Q: The target is the DUF3515 domain-containing protein from Actinomycetes.

Target sequence: MRPWSASPAGRRKTAMLLAPAALVLSSCAPGGAATVEPAPYASDPVCAEVMLALPETIDGHHQRETNSQGTSVWGDPSRVVARCGVEPPGPSPEHCVTADGVDWLAVEEEGSDWRLVSYGREPAVEVLLDVDEIPSSTVMLALATAVERVEQTRGCTSTEQEIEGTEDSDAVTEDSADSDHAESHH

Starting minibinder: SRQAEYDRAIAELRALIKERREAKAAGQEGGQEEVVRQILLTLAYLQRNFPGDPEVQMQAIPAAAVLR

Structure prediction before any mutation:
Amino acid sequence: MRPWSASPAGRRKTAMLLAPAALVLSSCAPGGAATVEPAPYASDPVCAEVMLALPETIDGHHQRETNSQGTSVWGDPSRVVARCGVEPPGPSPEHCVTADGVDWLAVEEEGSDWRLVSYGREPAVEVLLDVDEIPSSTVMLALATAVERVEQTRGCTSTEQEIEGTEDSDAVTEDSADSDHAESHH
Amino acid sequence: SRQAEYDRAIAELRALIKERREAKAAGQEGGQEEVVRQILLTLAYLQRNFPGDPEVQMQAIPAAAVLR
Repeated sequence: MRPWSASPAGRRKTAMLLAPAALVLSSCAPGGAATVEPAPYASDPVCAEVMLALPETIDGHHQRETNSQGTSVWGDPSRVVARCGVEPPGPSPEHCVTADGVDWLAVEEEGSDWRLVSYGREPAVEVLLDVDEIPSSTVMLALATAVERVEQTRGCTSTEQEIEGTEDSDAVTEDSADSDHAESHH
Repeated sequence: SRQAEYDRAIAELRALIKERREAKAAGQEGGQEEVVRQILLTLAYLQRNFPGDPEVQMQAIPAAAVLR
């Protein structure tokens, strides 16, 4: 019936006689203003642009106040949690999803809880969601405009906007000038 | 309609992936051959008929996770 009635034990290594204060903290998260830990680079000025471009609703869920910089939550209980300023992920082509020109890497957290992290943009935006409860594409499409405030410098697939096509074109051609530098002593 | 076929296939794929994930969590992977086959067939259908669709792209990832 209740998912965790059997156990706060999932979190307690030592079920001490500690006051129920820890339980009070847990119960505060489901109802009121959302508690979200800020990302390491939440203070990057570009994150302010991302946050200002976030939609008021996603899939009918309204944006809620959070207690930290660079974070946003939609829904009560929380359905989508976004953080701007996470560490940019390394490449992972088999986990890449593209929506409206934004590349995301999908990372399994636990069960149906997944984390999407924007790829090829620094700072990166992280999104947490339950793929069984909300359509992932709806979330990605709703966030695309905000994430696009951050310039993309590489992508998951080999398109013109990505590394493969542009990063060495000038180096390979060795200068359209072709003057004496083509003979570089280097 | 084409939209109705998409909606049905996506709903079916999501349900199949959920069923497989729950069976694995319960240690009951035996007898799941038809579920695995249906995941593969439904995903292949969606990938062929709706290439580039973000939900289809996304579902391929948890599908791969439950098929391992």

A: All structures and binding effects here are computed, with no experimental measurement behind them.

Q: In the first round, does I17V improve predicted binding over the starting design?

A: No, it probably declines. Neither isoleucine nor valine at this position in the binder's first helix makes steady target contact. The smaller valine may support the fold less well. The start remains the running best.

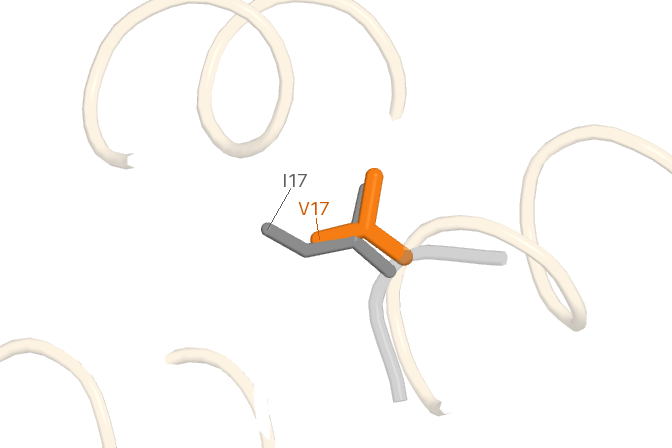
I17V is shown with no target residue in range, in a scheme where old side chains are gray, new ones orange and target residues blue. Dashes in these pictures mark polar contacts in a single prediction; a bond that most other predictions lack is treated as absent in the text.

Q: Can R48E be regarded as beneficial for engaging the target?

A: Yes, it is predicted to be beneficial, and it joins the running best. Position 48, in the binder's second helix, has no lasting target contact before or after, so contacts do not explain the gain. The charge reversal may act within the binder.

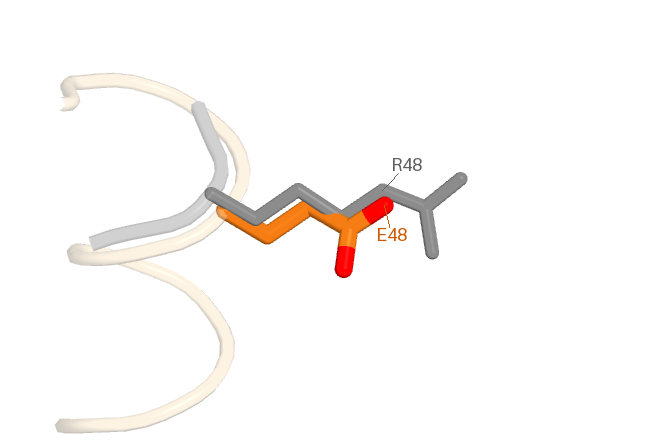
R48E is shown, with no target residue close enough to draw.

Q: What is the net effect of E55K on the running best?

A: A large predicted loss, so it is dropped. Glu55, in the binder's third helix, hydrogen-bonds to the backbone of the target's helical Ser136 and Ser137, and also bonds to and rests against Ser137 itself. With lysine, the binder has no reliable placement. A carboxylate can accept hydrogen bonds from backbone NH groups and lysine cannot, which likely accounts for the loss.

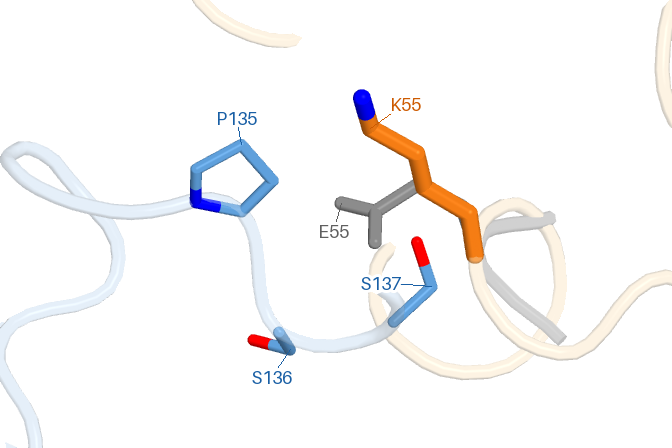
E55K is laid onto the earlier design's pose beside target Pro135, Ser136 and Ser137.

Q: Is N49H favourable or unfavourable for binding?

A: Unfavourable in the prediction, so Asn49 stays. Neither side chain at this second-helix position holds a target contact, leaving the cause unclear.

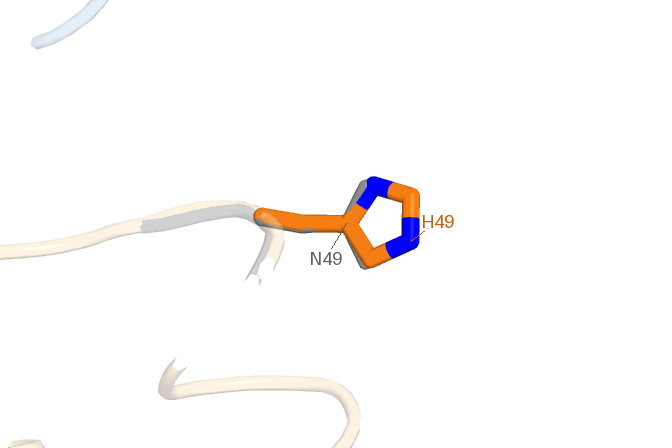
N49H is shown with the old binder laid onto the new pose and no target residue in range.

Q: Is the effect of A15P, I17V and N49H together on affinity positive, negative or null?

A: Strongly negative, as modelled, and the set is discarded. None of these positions steadily touches the target, yet the interface shifts. The binder's Lys18 loses its packing and salt bridge with target Asp132, and its Arg21 leaves target Gly111. New links, a salt bridge from Arg21 to target Glu108 and a hydrogen bond from Glu55 to target Ser136, do not compensate. Proline may distort the first helix, but the other two changes already looked doubtful or harmful alone.

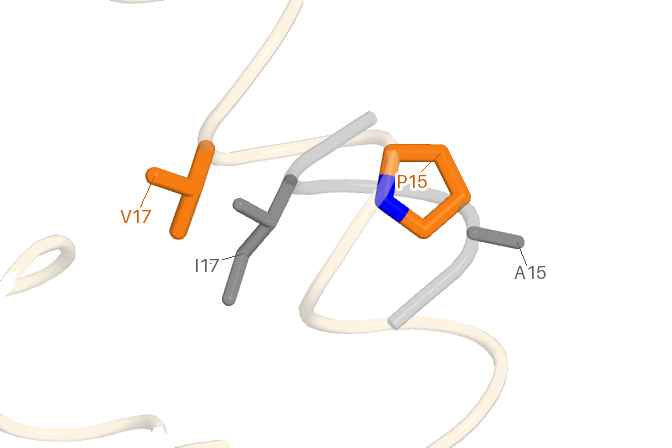
A15P and I17V are shown, with no target residue near enough to draw.

Q: What would you expect R14S, E55S and Q57V together to do to binding strength?

A: I would expect them to weaken it greatly, so they are not kept. The binder's Arg14, in the first helix, hydrogen-bonds to the backbone of target Val131. Its Gln57, in the third, lies against target Val97 and bonds to the backbone of Thr98, both in a strand. The variant has no dependable pose. Serine may be too short to replace Arg14 or Glu55, and valine's side chain cannot hydrogen-bond, but the blame cannot be apportioned.

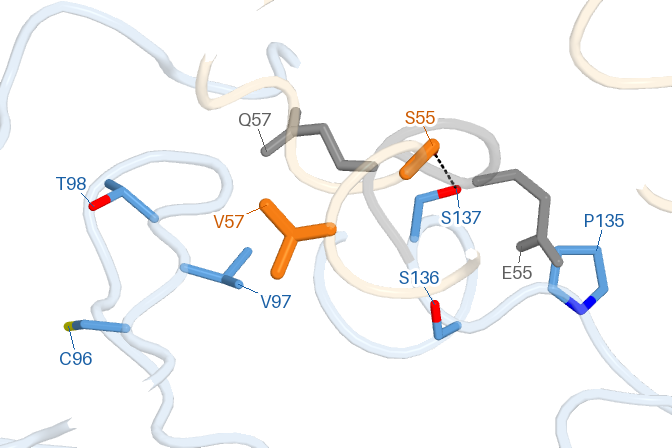
E55S and Q57V are shown near target Val97, Thr98, Ser136 and Ser137.

Q: Compared with the running best, does the version with R14Q, K18M and P54K bind better?

A: No, predicted binding declines sharply, and the running best stands. No convincing complex emerges. Methionine cannot keep Lys18's salt bridge to target Asp132, and glutamine has less reach than Arg14. Lysine puts a flexible, charged chain where the binder's compact Pro54, in the third helix, meets target Ala99. Any of these could contribute.

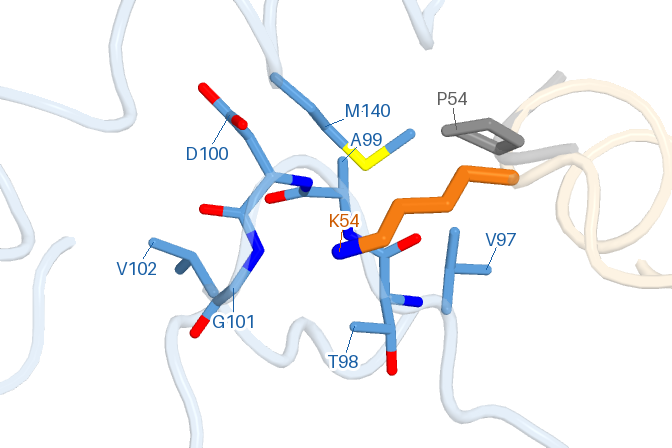
P54K is laid onto the earlier design's pose near target Thr98, Ala99, Asp100 and Met140.

Q: Can R14Q, P54A and E55K together be regarded as beneficial?

A: No, they are predicted to be highly detrimental and are set aside. The earlier contacts with target Val131, Ala99 and the serine pair give way to an uncertain pose. E55K was similarly damaging alone, so this says little about its companions.

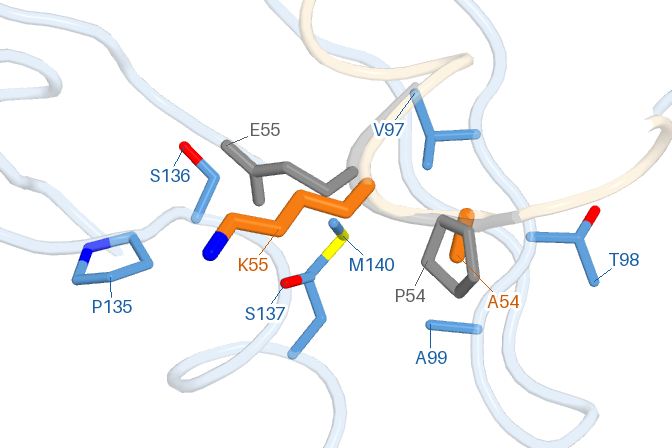
E55K and P54A are laid onto the earlier design's pose near target Ala99, Ser136 and Ser137.

Q: What is the net effect of R21S, Q57P and I61P?

A: A large computed loss, so none carries forward. The binder's Arg21, in the first helix, leans on target loop residues Gly111 and Ser112 and forms a salt bridge with Asp132. Its Ile61 nestles against target His95, Ala106 and Trp114. The variant cannot be placed with confidence. Serine lacks the charge for that bridge, and the prolines, having no backbone NH, may break the third helix.

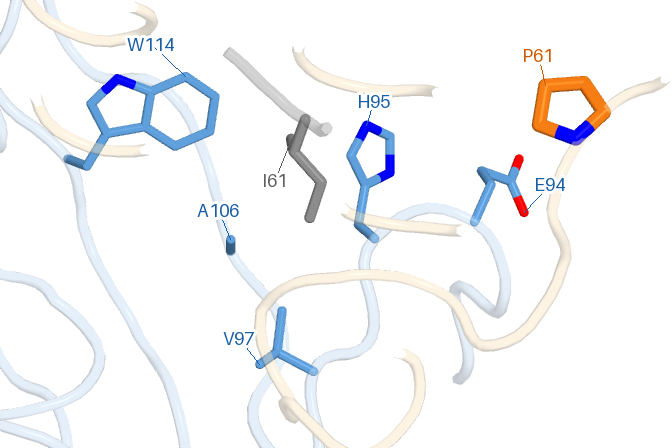
I61P is laid onto the earlier design's pose beside target His95, Ala106 and Trp114.

Q: Is A15P alone favourable or unfavourable?

A: Very unfavourable, by prediction, so Ala15 stays. Neither residue has a steady target contact. Proline probably disturbs the helix that presents the binder's Arg14, Lys18 and Arg21, and it could by itself account for the large loss in the fifth round.

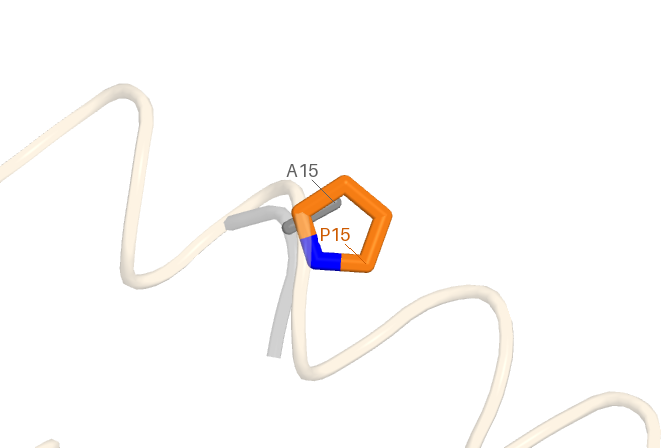
A15P is shown, with no target residue within range.

Q: Is the effect of R21L, P54G and E55Y on affinity positive, negative or null?

A: The predicted effect is strongly negative, and the running best is unchanged. The binder finds no trustworthy pose. Leucine cannot form a salt bridge with target Asp132, glycine offers little surface to target Ala99, and tyrosine replaces the carboxylate at the target's serines with a bulky ring. Their separate costs are unknown.

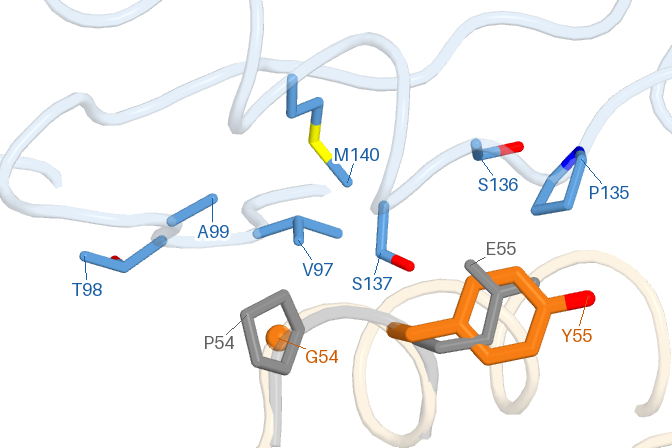
E55Y and P54G are laid onto the earlier design's pose near target Ala99, Ser136 and Ser137.

Q: What would you expect Y45F to do to binding, if anything?

A: Probably nothing, as it is predicted to be about level with the running best, which keeps Tyr45. Neither ring at this second-helix position steadily engages the target, and the hydroxyl appears dispensable.

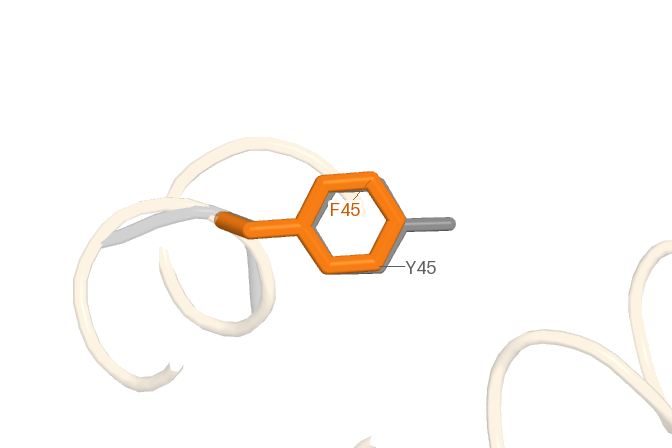
Y45F is shown, with no target residue close enough to appear.

Q: Does the version with R14L, R21K and P54K improve on the running best?

A: No, modelled binding falls steeply, and it is dropped. Its placement on the target is unresolved. Leucine's side chain cannot supply Arg14's hydrogen bond to target Val131, and Pro54's fit against target Ala99 is again disturbed. Lysine preserves the charge at position 21, but this combination cannot show whether that is enough.

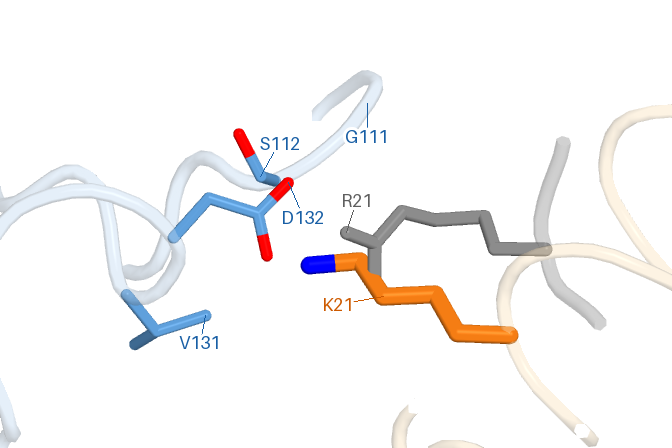
R21K is shown near target Gly111, Ser112, Val131 and Asp132.

Q: Can L41E, Y45F and P62L together be regarded as beneficial?

A: Yes, they are predicted to be highly beneficial, and all three join R48E in the running best. In the binder's third helix, Pro62 touched only target Trp114, whereas Leu62 reaches Val131 as well. Leucine plausibly covers more of this hydrophobic patch and suits a helix better. Positions 41 and 45, in the second helix, make no steady target contact before or after. Y45F looked neutral alone, but the other two are not separated, so crediting P62L remains an inference.

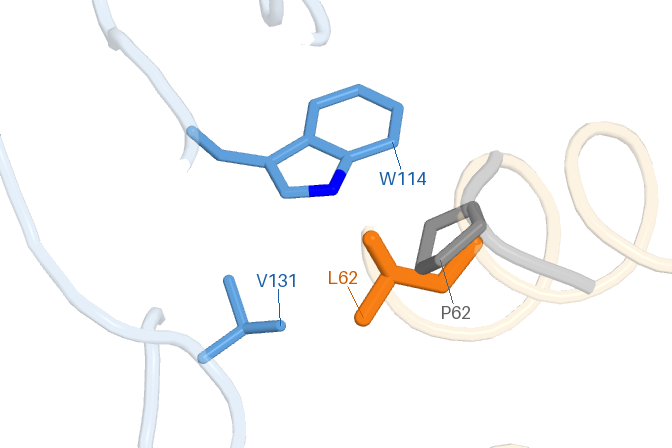
P62L is shown beside target Trp114 and Val131.

Q: What is the net effect of E55D, M58I and A65V on this new running best?

A: A large predicted loss, so they are not adopted. The binder's Asp55 still touches target Ser137 but loses Glu55's hydrogen bonds, perhaps because it is shorter. The binder's Met58, in the third helix, fits among target Val97, Ala106, Trp114, Leu116 and Ser136. Ile58 keeps Val97 and Ser136 and gains Met140, but loses the rest, suggesting that a branched chain cannot reach as far. Position 65 contacts target Trp114 as either alanine or valine. No single change can be assigned the loss.

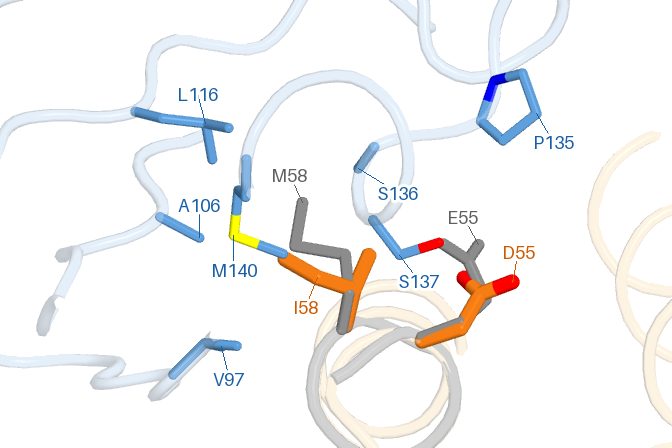
M58I and E55D are shown near target Val97, Ala106, Leu116, Ser136, Ser137 and Met140.

Q: Is R68L favourable or unfavourable?

A: Neither; it looks neutral in the prediction, and Arg68 stays. This residue at the binder's tail only grazes target Glu108, and leucine makes no lasting contact, so there seems to be little to lose.

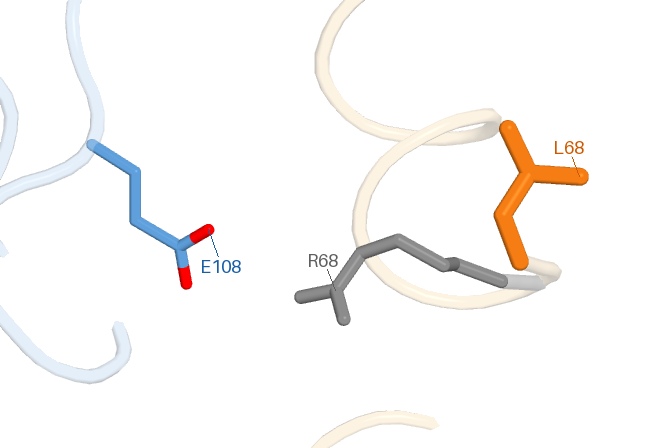
R68L is shown near target Glu108.

Q: Is the effect of E55R on affinity positive, negative or null?

A: Strongly negative, as computed, so Glu55 is retained. Its bonds to target Ser136 and Ser137 give way to an unreliable pose. Like lysine, arginine is a positively charged hydrogen-bond donor at a site that appears to want an acceptor.

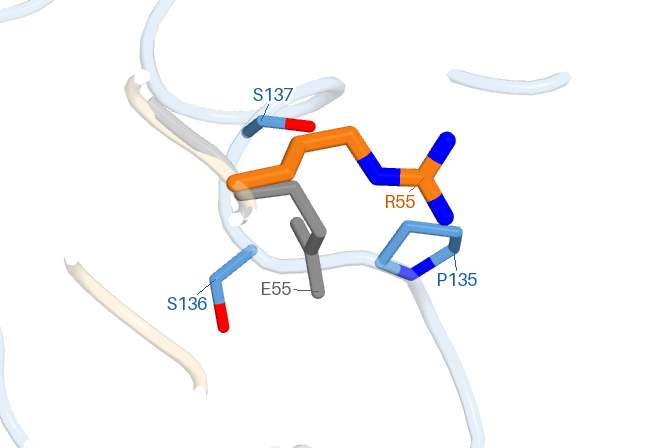
E55R is laid onto the earlier design's pose beside target Pro135, Ser136 and Ser137.

Q: Which design is best overall?

A: The one carrying L41E, Y45F, R48E and P62L. It is predicted to bind far better than the start, with a confidently modelled interface.

Final sequence: SRQAEYDRAIAELRALIKERREAKAAGQEGGQEEVVRQILETLAFLQENFPGDPEVQMQAILAAAVLR

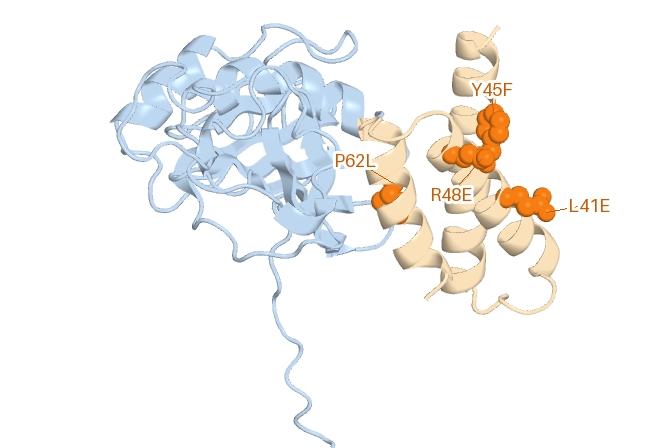
The final complex shows the target in pale blue, the binder in pale orange and the side chains that differ from the start as orange spheres.

Q: What does this target want from a binder?

A: The predictions favour a third helix that lays hydrophobic side chains on the target's strands around Val97, Ala106, Trp114 and Leu116. The binder supplies a long, flexible Met58, with Ile61 and Ala65 alongside and Leu62 extending to target Val131. Nearby, its compact Pro54 meets target Ala99, and Gln57 bonds to the backbone of target Thr98. Position 55 appears to need glutamate's charge and reach for target Ser136 and Ser137.

On the first helix, the predictions favour long, positive side chains: Arg14 for the backbone of target Val131, and Lys18 and Arg21 for target Asp132. These, like most interface positions, were changed only in combination, so their individual importance is less certain.

The predictions argue against a positive charge at binder position 55, proline within the contacting helices, histidine at 49 and probably valine at 17. They favour glutamate at 48, a reminder that residues away from the interface can matter too.